Interviewer: The target is an addiction module antidote protein of the HigA family: MKQATRKPTTVGDILLYEYLEPLELKINELAEILHVHRNTVSALVNNNRKLTMDMAYRLAKAFDTSVDFWINLQTAVDLWEVENDMRVQEELSRINTAEKFISQRNLNKKAA

The starting design is a 74-residue minibinder: SNFVMTPRIFRFISDQAIDKVAAKEKAKGAELGEEELRKVFLDTLKQYGLELSDEEKEKFFQKFLKDVAKWRAQ

Modelled complex:
Amino acid sequence: MKQATRKPTTVGDILLYEYLEPLELKINELAEILHVHRNTVSALVNNNRKLTMDMAYRLAKAFDTSVDFWINLQTAVDLWEVENDMRVQEELSRINTAEKFISQRNLNKKAA
Amino acid sequence: SNFVMTPRIFRFISDQAIDKVAAKEKAKGAELGEEELRKVFLDTLKQYGLELSDEEKEKFFQKFLKDVAKWRAQ
Repeated sequence: MKQATRKPTTVGDILLYEYLEPLELKINELAEILHVHRNTVSALVNNNRKLTMDMAYRLAKAFDTSVDFWINLQTAVDLWEVENDMRVQEELSRINTAEKFISQRNLNKKAA
Repeated sequence: SNFVMTPRIFRFISDQAIDKVAAKEKAKGAELGEEELRKVFLDTLKQYGLELSDEEKEKFFQKFLKDVAKWRAQ
């Protein structure tokens, strides 16, 4: 059986290894470029907070990339996390379709 | 034109595309052919907004085919 791929690289890892290190760009210097507080950049680089839409646009501007690049990097991680979280998967398994709920609701109304 | 495909970014794109291939092969019950693989790879580039020339797309598609072959052999 073929194996699914492993956890995708994070936005923080891409930012660190593909941009900051090769450009010799410090966290405080990137924060200055982006017009944000240093802690905002540090938290993203260290994987302590998720990418926001605001930051995706700032990174795209600063590094001359598409916004889609940054947004979809974070989306890939987010999807992987949900698919591999057993607690979340168990909770999701208990959700019935709206159609199933409506059908039962309508049957109950008829019987009353 | 200004985007440079690095090994780390290519690995990420290739892995994302392989996940899509795996899902499509499961649904189909058969391996995807080369043109189906090309569509998945190109759609993945588009998803990430990666603007490559036609020559670069073909170059990296050939590298992707090698990754698919390796993944299928596992």

Where do they meet?

Designer: The binder's first helix lies against target Ile14, Tyr17 and Glu18 and reaches the target's N-terminal loop. The end of its second helix and the following loop meet target Ser66, Phe69 and Asn72. Every structure and binding outcome here is a prediction, with no measurement behind it. Each design is made from the best so far, which we call the template.

Interviewer: Would T6S with D19I disrupt binding to the target?

Designer: No, predicted binding looks undisturbed. In the binder's opening loop, Ser6 keeps threonine's hydrogen bond to target Glu18 but loses the packing. In the first helix, Ile19 cannot make aspartate's hydrogen bonds to target Thr5. Binder Gly49 also loses its bond to target Ser66, and binder Arg11 nears the like-charged target Arg6. With no net gain, the template stays.

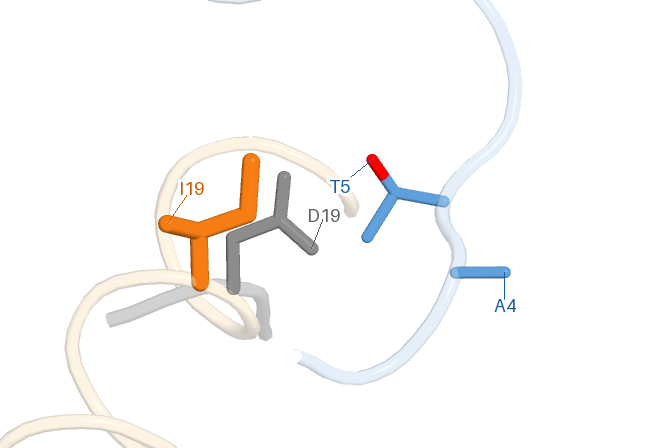
D19I beside target Ala4 and Thr5, with the old side chain gray, the new one orange and target residues blue. Only one of the repeated predictions is pictured each time, with dashes for its possible hydrogen bonds; the text counts only contacts that most of the models share.

Interviewer: How does Q47R change binding?

Designer: It erodes predicted binding. Arginine keeps the backbone hydrogen bond from this second-helix position to target Asn72, but its longer, charged side chain adds no contact. Elsewhere, binder Phe12 slips off target Thr9, which may contribute.

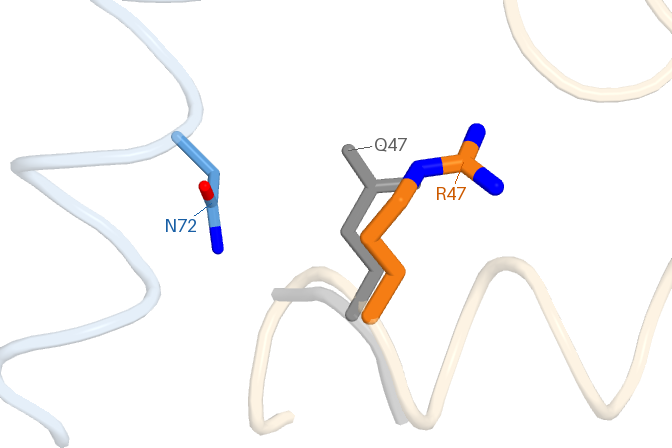
Q47R beside target Asn72.

Interviewer: Would Y48V bind any differently from the template?

Designer: Yes, it is predicted to bind far more weakly. Binder Tyr48 rests against target Asn72 while its backbone hydrogen-bonds to target Ser66 and Phe69. The valine design cannot be placed reliably on the target. I infer that the aromatic side chain helps seat that backbone.

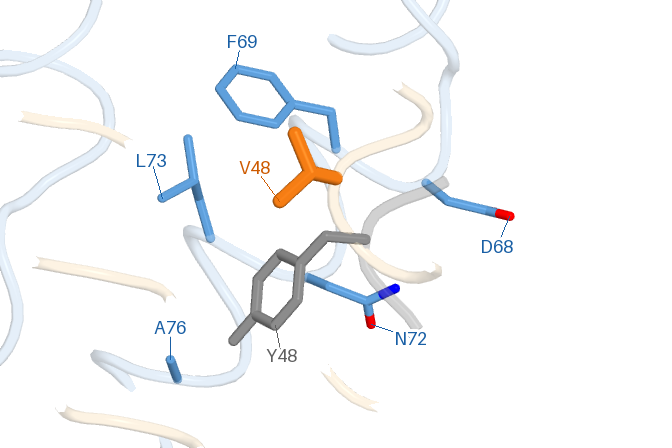
Y48V laid onto the template's pose, with target Asp68, Phe69, Asn72, Leu73 and Ala76.

Interviewer: Compared with the template, does M5F improve binding?

Designer: No, computed binding declines sharply, and no convincing complex emerges. Binder Met5, in the opening loop, has no steady target contact, so the contacts don't explain this. A rigid ring might distort the loop.

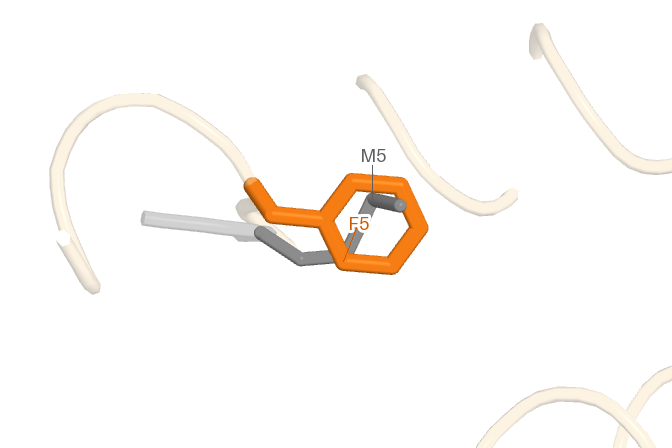
M5F, with no target residue close enough to draw.

Interviewer: Is Y48Q with R72L a favorable change?

Designer: No, it is predicted to be very unfavorable, leaving the binder's position uncertain. Glutamine removes the ring beside target Asn72, whereas binder Arg72, in the third helix, has no steady contact to lose. Y48V makes me suspect position 48, though this pair doesn't separate the effects.

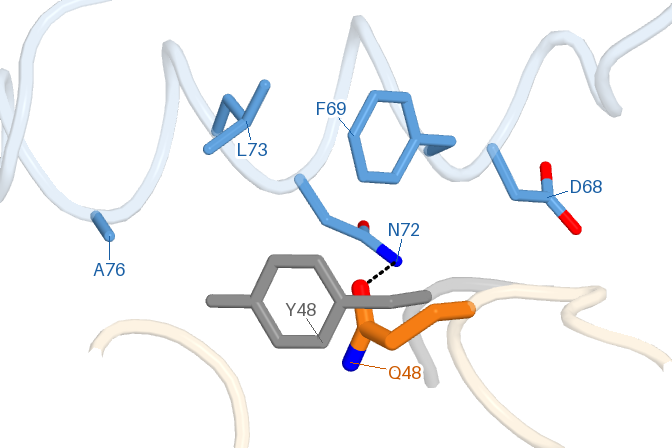
Y48Q among target Asp68, Phe69, Asn72, Leu73 and Ala76.

Interviewer: After D15N, does binding go down?

Designer: Yes, in the prediction it does. Neither aspartate nor asparagine at this first-helix position touches the target steadily, though binder Phe12 loses its packing against target Thr9. Removing a negative charge might lessen attraction to the target's basic N-terminal loop.

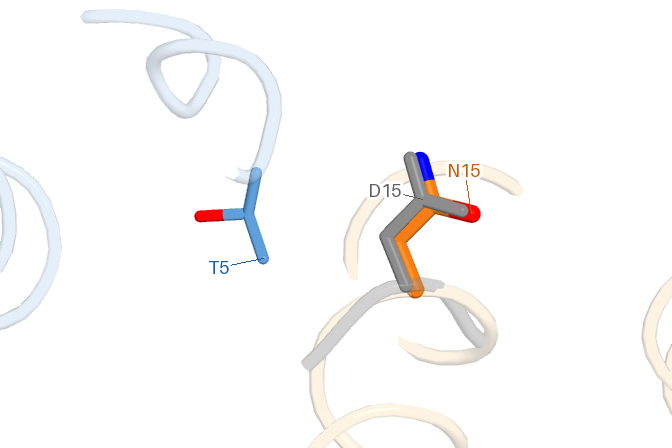
D15N near target Thr5.

Interviewer: Would R8K disrupt binding?

Designer: Yes, modelled binding is severely disrupted. Binder Arg8, in the first helix, lies against target Ile14, Tyr17 and Glu18 and forms a salt bridge with that glutamate. Lysine keeps the charge, yet gives no dependable binding arrangement. The site probably needs arginine's reach and flat guanidinium group too.

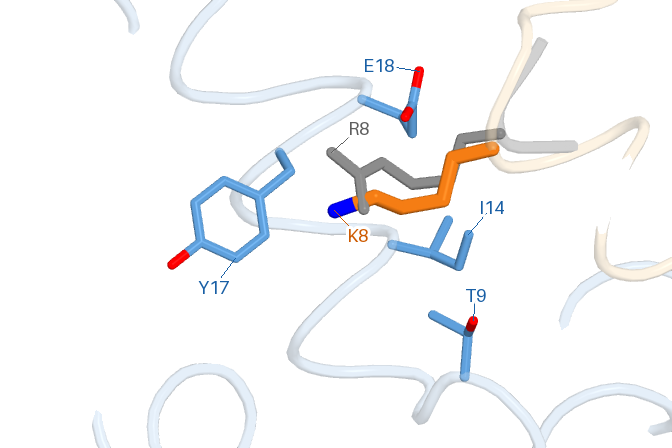
R8K among target Thr9, Ile14, Tyr17 and Glu18.

Interviewer: Briefly, what does L50I do to binding?

Designer: It boosts predicted binding. Both side chains contact target Phe69 from the loop after the second helix, but now binder Phe3 meets that ring too. Branching closer to the backbone may let these hydrophobic groups fit together better. L50I enters the template.

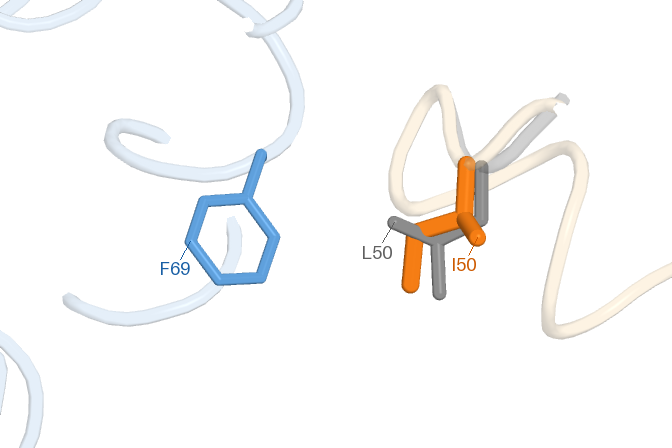
L50I beside target Phe69.

Interviewer: Would F3A with R11L bind any differently from this template?

Designer: Yes, more weakly, by prediction. Binder Ala3 loses the contact with target Phe69, while position 11 only grazes target Arg6 either way. Binder Trp71 gains packing against target Lys2, but binder Gly49 loses its bond to target Ser66. Uncovering Phe69 is a plausible cause, although R11L may share the blame.

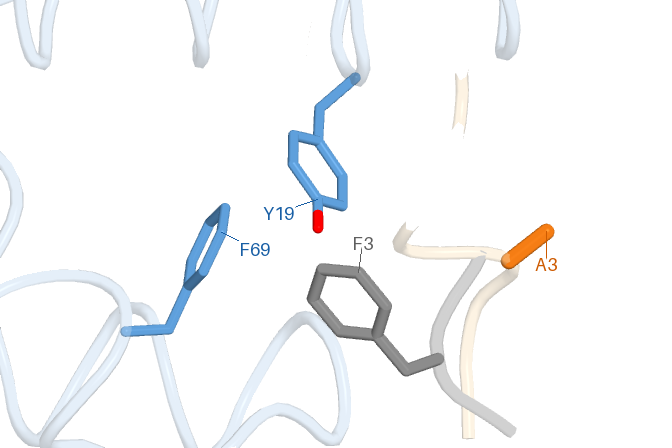
F3A near target Tyr19 and Phe69.

Interviewer: Does the Y48S design improve on the template?

Designer: No, expected binding declines steeply. Tyrosine's contacts with target Ser66, Phe69 and Asn72 give way to an uncertain complex. Serine retains a hydroxyl but little of the bulk, which again suggests that the ring matters.

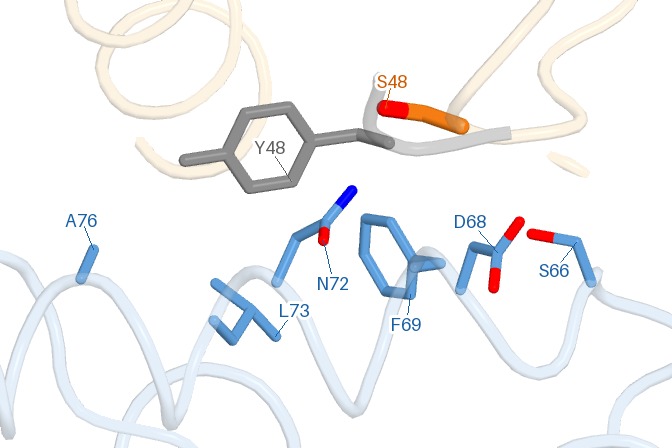
Y48S among target Ser66, Asp68, Phe69, Asn72, Leu73 and Ala76.

Interviewer: Could you say whether R8E with I9R is favorable?

Designer: It is strongly unfavorable in the prediction, with no reliable placement. R8E puts a negative charge where arginine pairs with target Glu18. I9R puts a positive one where isoleucine packs against target Glu18 and Phe69. Either mismatch could be enough.

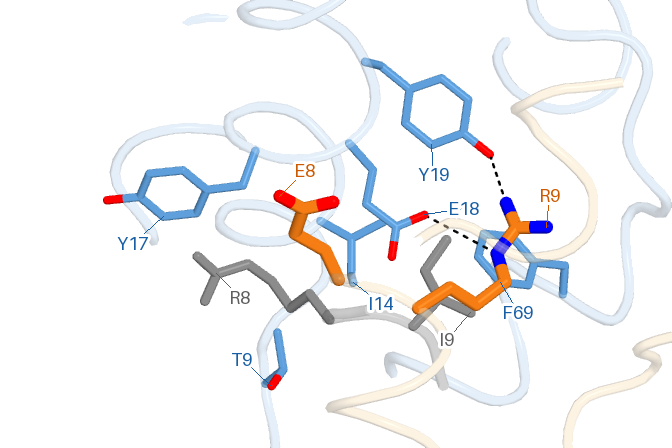
R8E and I9R with target Thr9, Ile14, Tyr17, Glu18, Tyr19 and Phe69.

Interviewer: Does binding drop after G49I?

Designer: Yes, computed binding drops a long way. Binder Gly49 follows the second helix and hydrogen-bonds through its backbone to target Ser66. With isoleucine, the binder finds no clear position. The turn may need glycine's backbone freedom, or lack room for a bulky side chain.

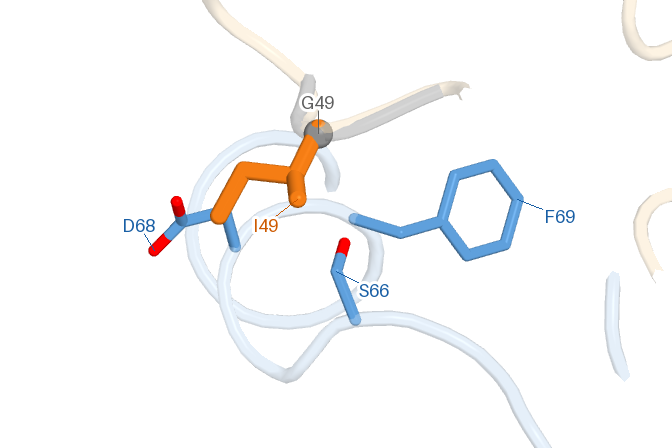
G49I laid onto the template's pose, with target Ser66, Asp68 and Phe69.

Interviewer: Would D15E with Q74D disrupt binding?

Designer: Yes, predicted binding weakens. In this template, binder Asp15 forms a salt bridge with target Arg6, which the longer glutamate loses despite having the same charge. The binder's last residue also loses its faint contact with target Lys2. Salt-bridge geometry seems the likelier cause, but neither mutation appears alone.

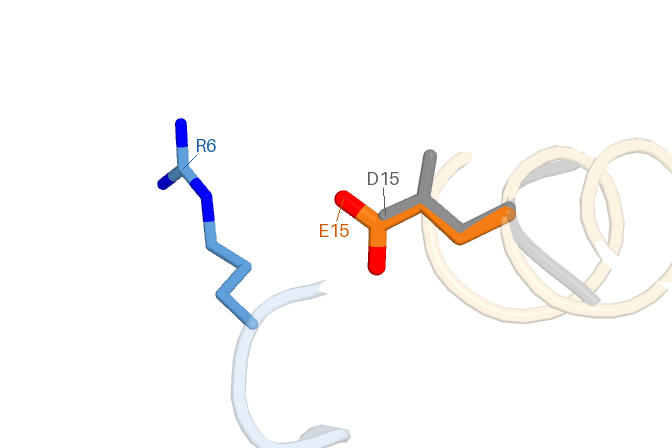
D15E beside target Arg6.

Interviewer: Explain briefly how F3P changes binding.

Designer: It greatly erodes modelled binding. Binder Pro3 keeps the contact with target Phe69 and adds target Thr65, so the contacts don't account for the loss. Proline restricts the backbone and lacks an amide hydrogen, which may suit this loop poorly.

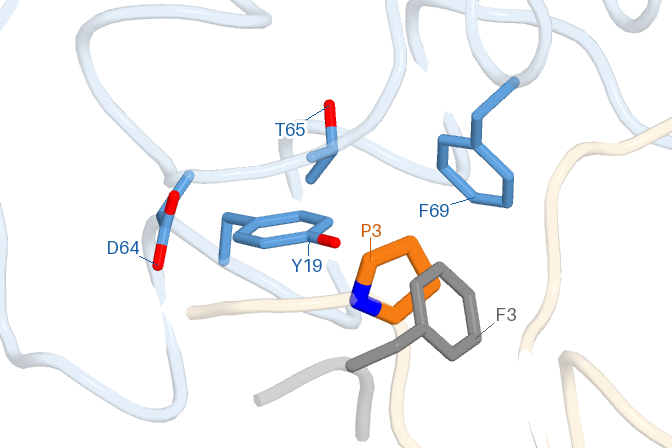
F3P with target Tyr19, Asp64, Thr65 and Phe69.

Interviewer: Would F3V leave binding any different?

Designer: Yes, it is predicted to be stronger. Binder Val3 touches target Thr65 as well as Phe69, perhaps offering a compact hydrophobic fit without proline's constraint. The gain comes even though binder Gly49 and Ile50 lose their respective contacts with target Ser66 and Phe69, and binder Arg11 approaches the positive target Arg6. F3V joins L50I in the template.

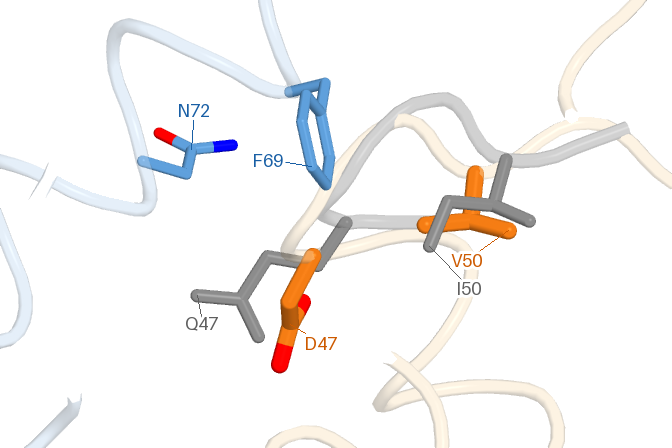
Q47D and I50V beside target Phe69 and Asn72.

Interviewer: Just before that comes Q47D with I50V, on the template carrying only L50I. Does that pair improve binding?

Designer: No, predicted binding declines sharply, with no trustworthy complex. Aspartate brings a charge to the helix position whose backbone bonds to target Asn72, and valine shortens the side chain against target Phe69. Either could be responsible. Neither is carried forward, so we continue with L50I and F3V.

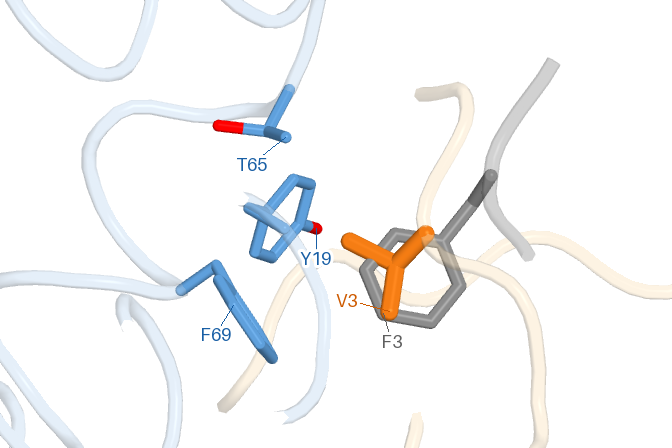
F3V with target Tyr19, Thr65 and Phe69.

Interviewer: Is F12H with K70A favorable?

Designer: Yes, the prediction is favorable. In the first helix, binder His12 keeps phenylalanine's contacts with target Thr9 and Leu73 but gives up Pro8 and Ala76. Position 70, in the third helix, has no steady contact before or after. Meanwhile, binder Gln47 gains packing and a hydrogen bond with target Asn72, and binder Tyr48 bonds to that residue's backbone. A smaller ring may let the second helix settle closer, but the credit belongs to the pair. Both enter the template.

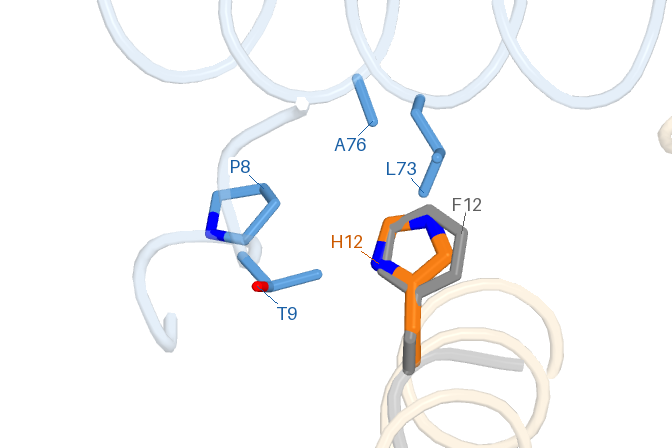
F12H among target Pro8, Thr9, Leu73 and Ala76.

Interviewer: After K26A, does binding go down?

Designer: No, computed binding stays level. Binder Lys26, in the first helix, rests against target Met1, and alanine loses that contact. A chain end is often mobile, so touching it may be worth little. The template is unchanged.

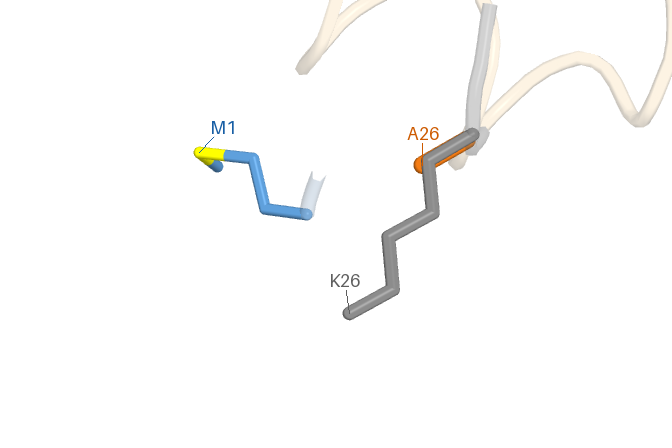
K26A near target Met1.

Interviewer: Would K26V disrupt binding?

Designer: No, predicted binding looks undisturbed. Valine also gives up target Met1, supporting the idea that this contact is dispensable. The template keeps Lys26.

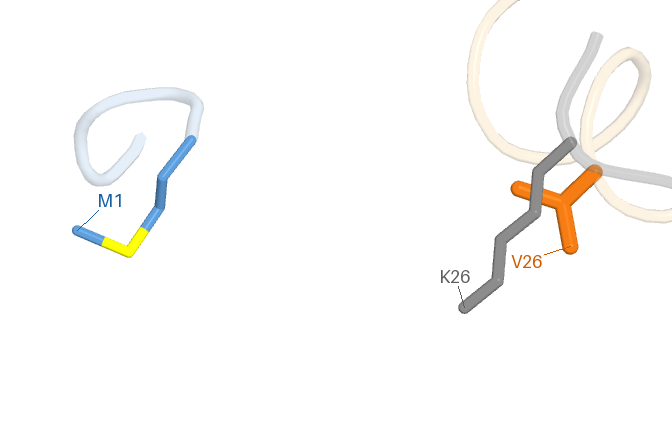
K26V near target Met1.

Interviewer: Which design is best overall?

Designer: The one carrying F3V, F12H, L50I and K70A, predicted to bind far better than the start: SNVVMTPRIFRHISDQAIDKVAAKEKAKGAELGEEELRKVFLDTLKQYGIELSDEEKEKFFQKFLKDVAAWRAQ

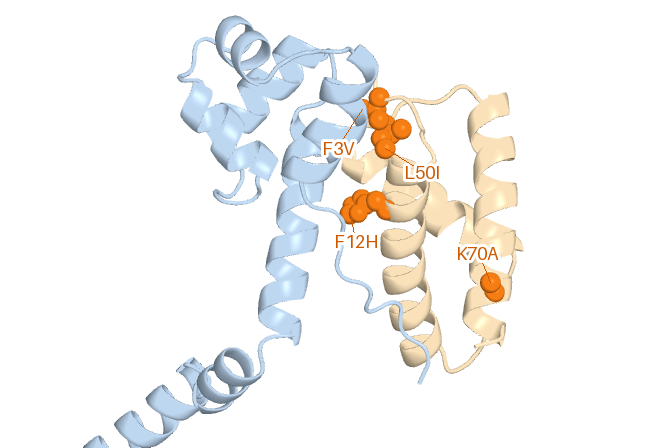
The final complex, with the target pale blue, the binder pale orange and side chains that differ from the start as orange spheres.

Interviewer: What does this target want from a binder?

Designer: The predictions favor two anchors: binder Arg8 against target Ile14, Tyr17 and Glu18, and binder Tyr48 against target Phe69, Asn72 and Leu73, followed by glycine at 49. Around target Phe69 they favor branched hydrophobic side chains, with binder Val3, Ile9 and Ile50 all touching it in the final complex. Polar support comes from binder Asp15 at target Arg6 and binder Gln47 at target Asn72. Binder His12, against target Thr9 and Leu73, is favored in company with Ala70.

Binder position 26 looks tolerant, as do 6 and 19 for the pair of mutations tried. The predictions argue against removing the ring at 48, adding bulk at 49, or placing proline at 3, phenylalanine at 5 or arginine at 47. They also disfavor the seemingly mild R8K and D15N, suggesting that this target is particular about both shape and charge.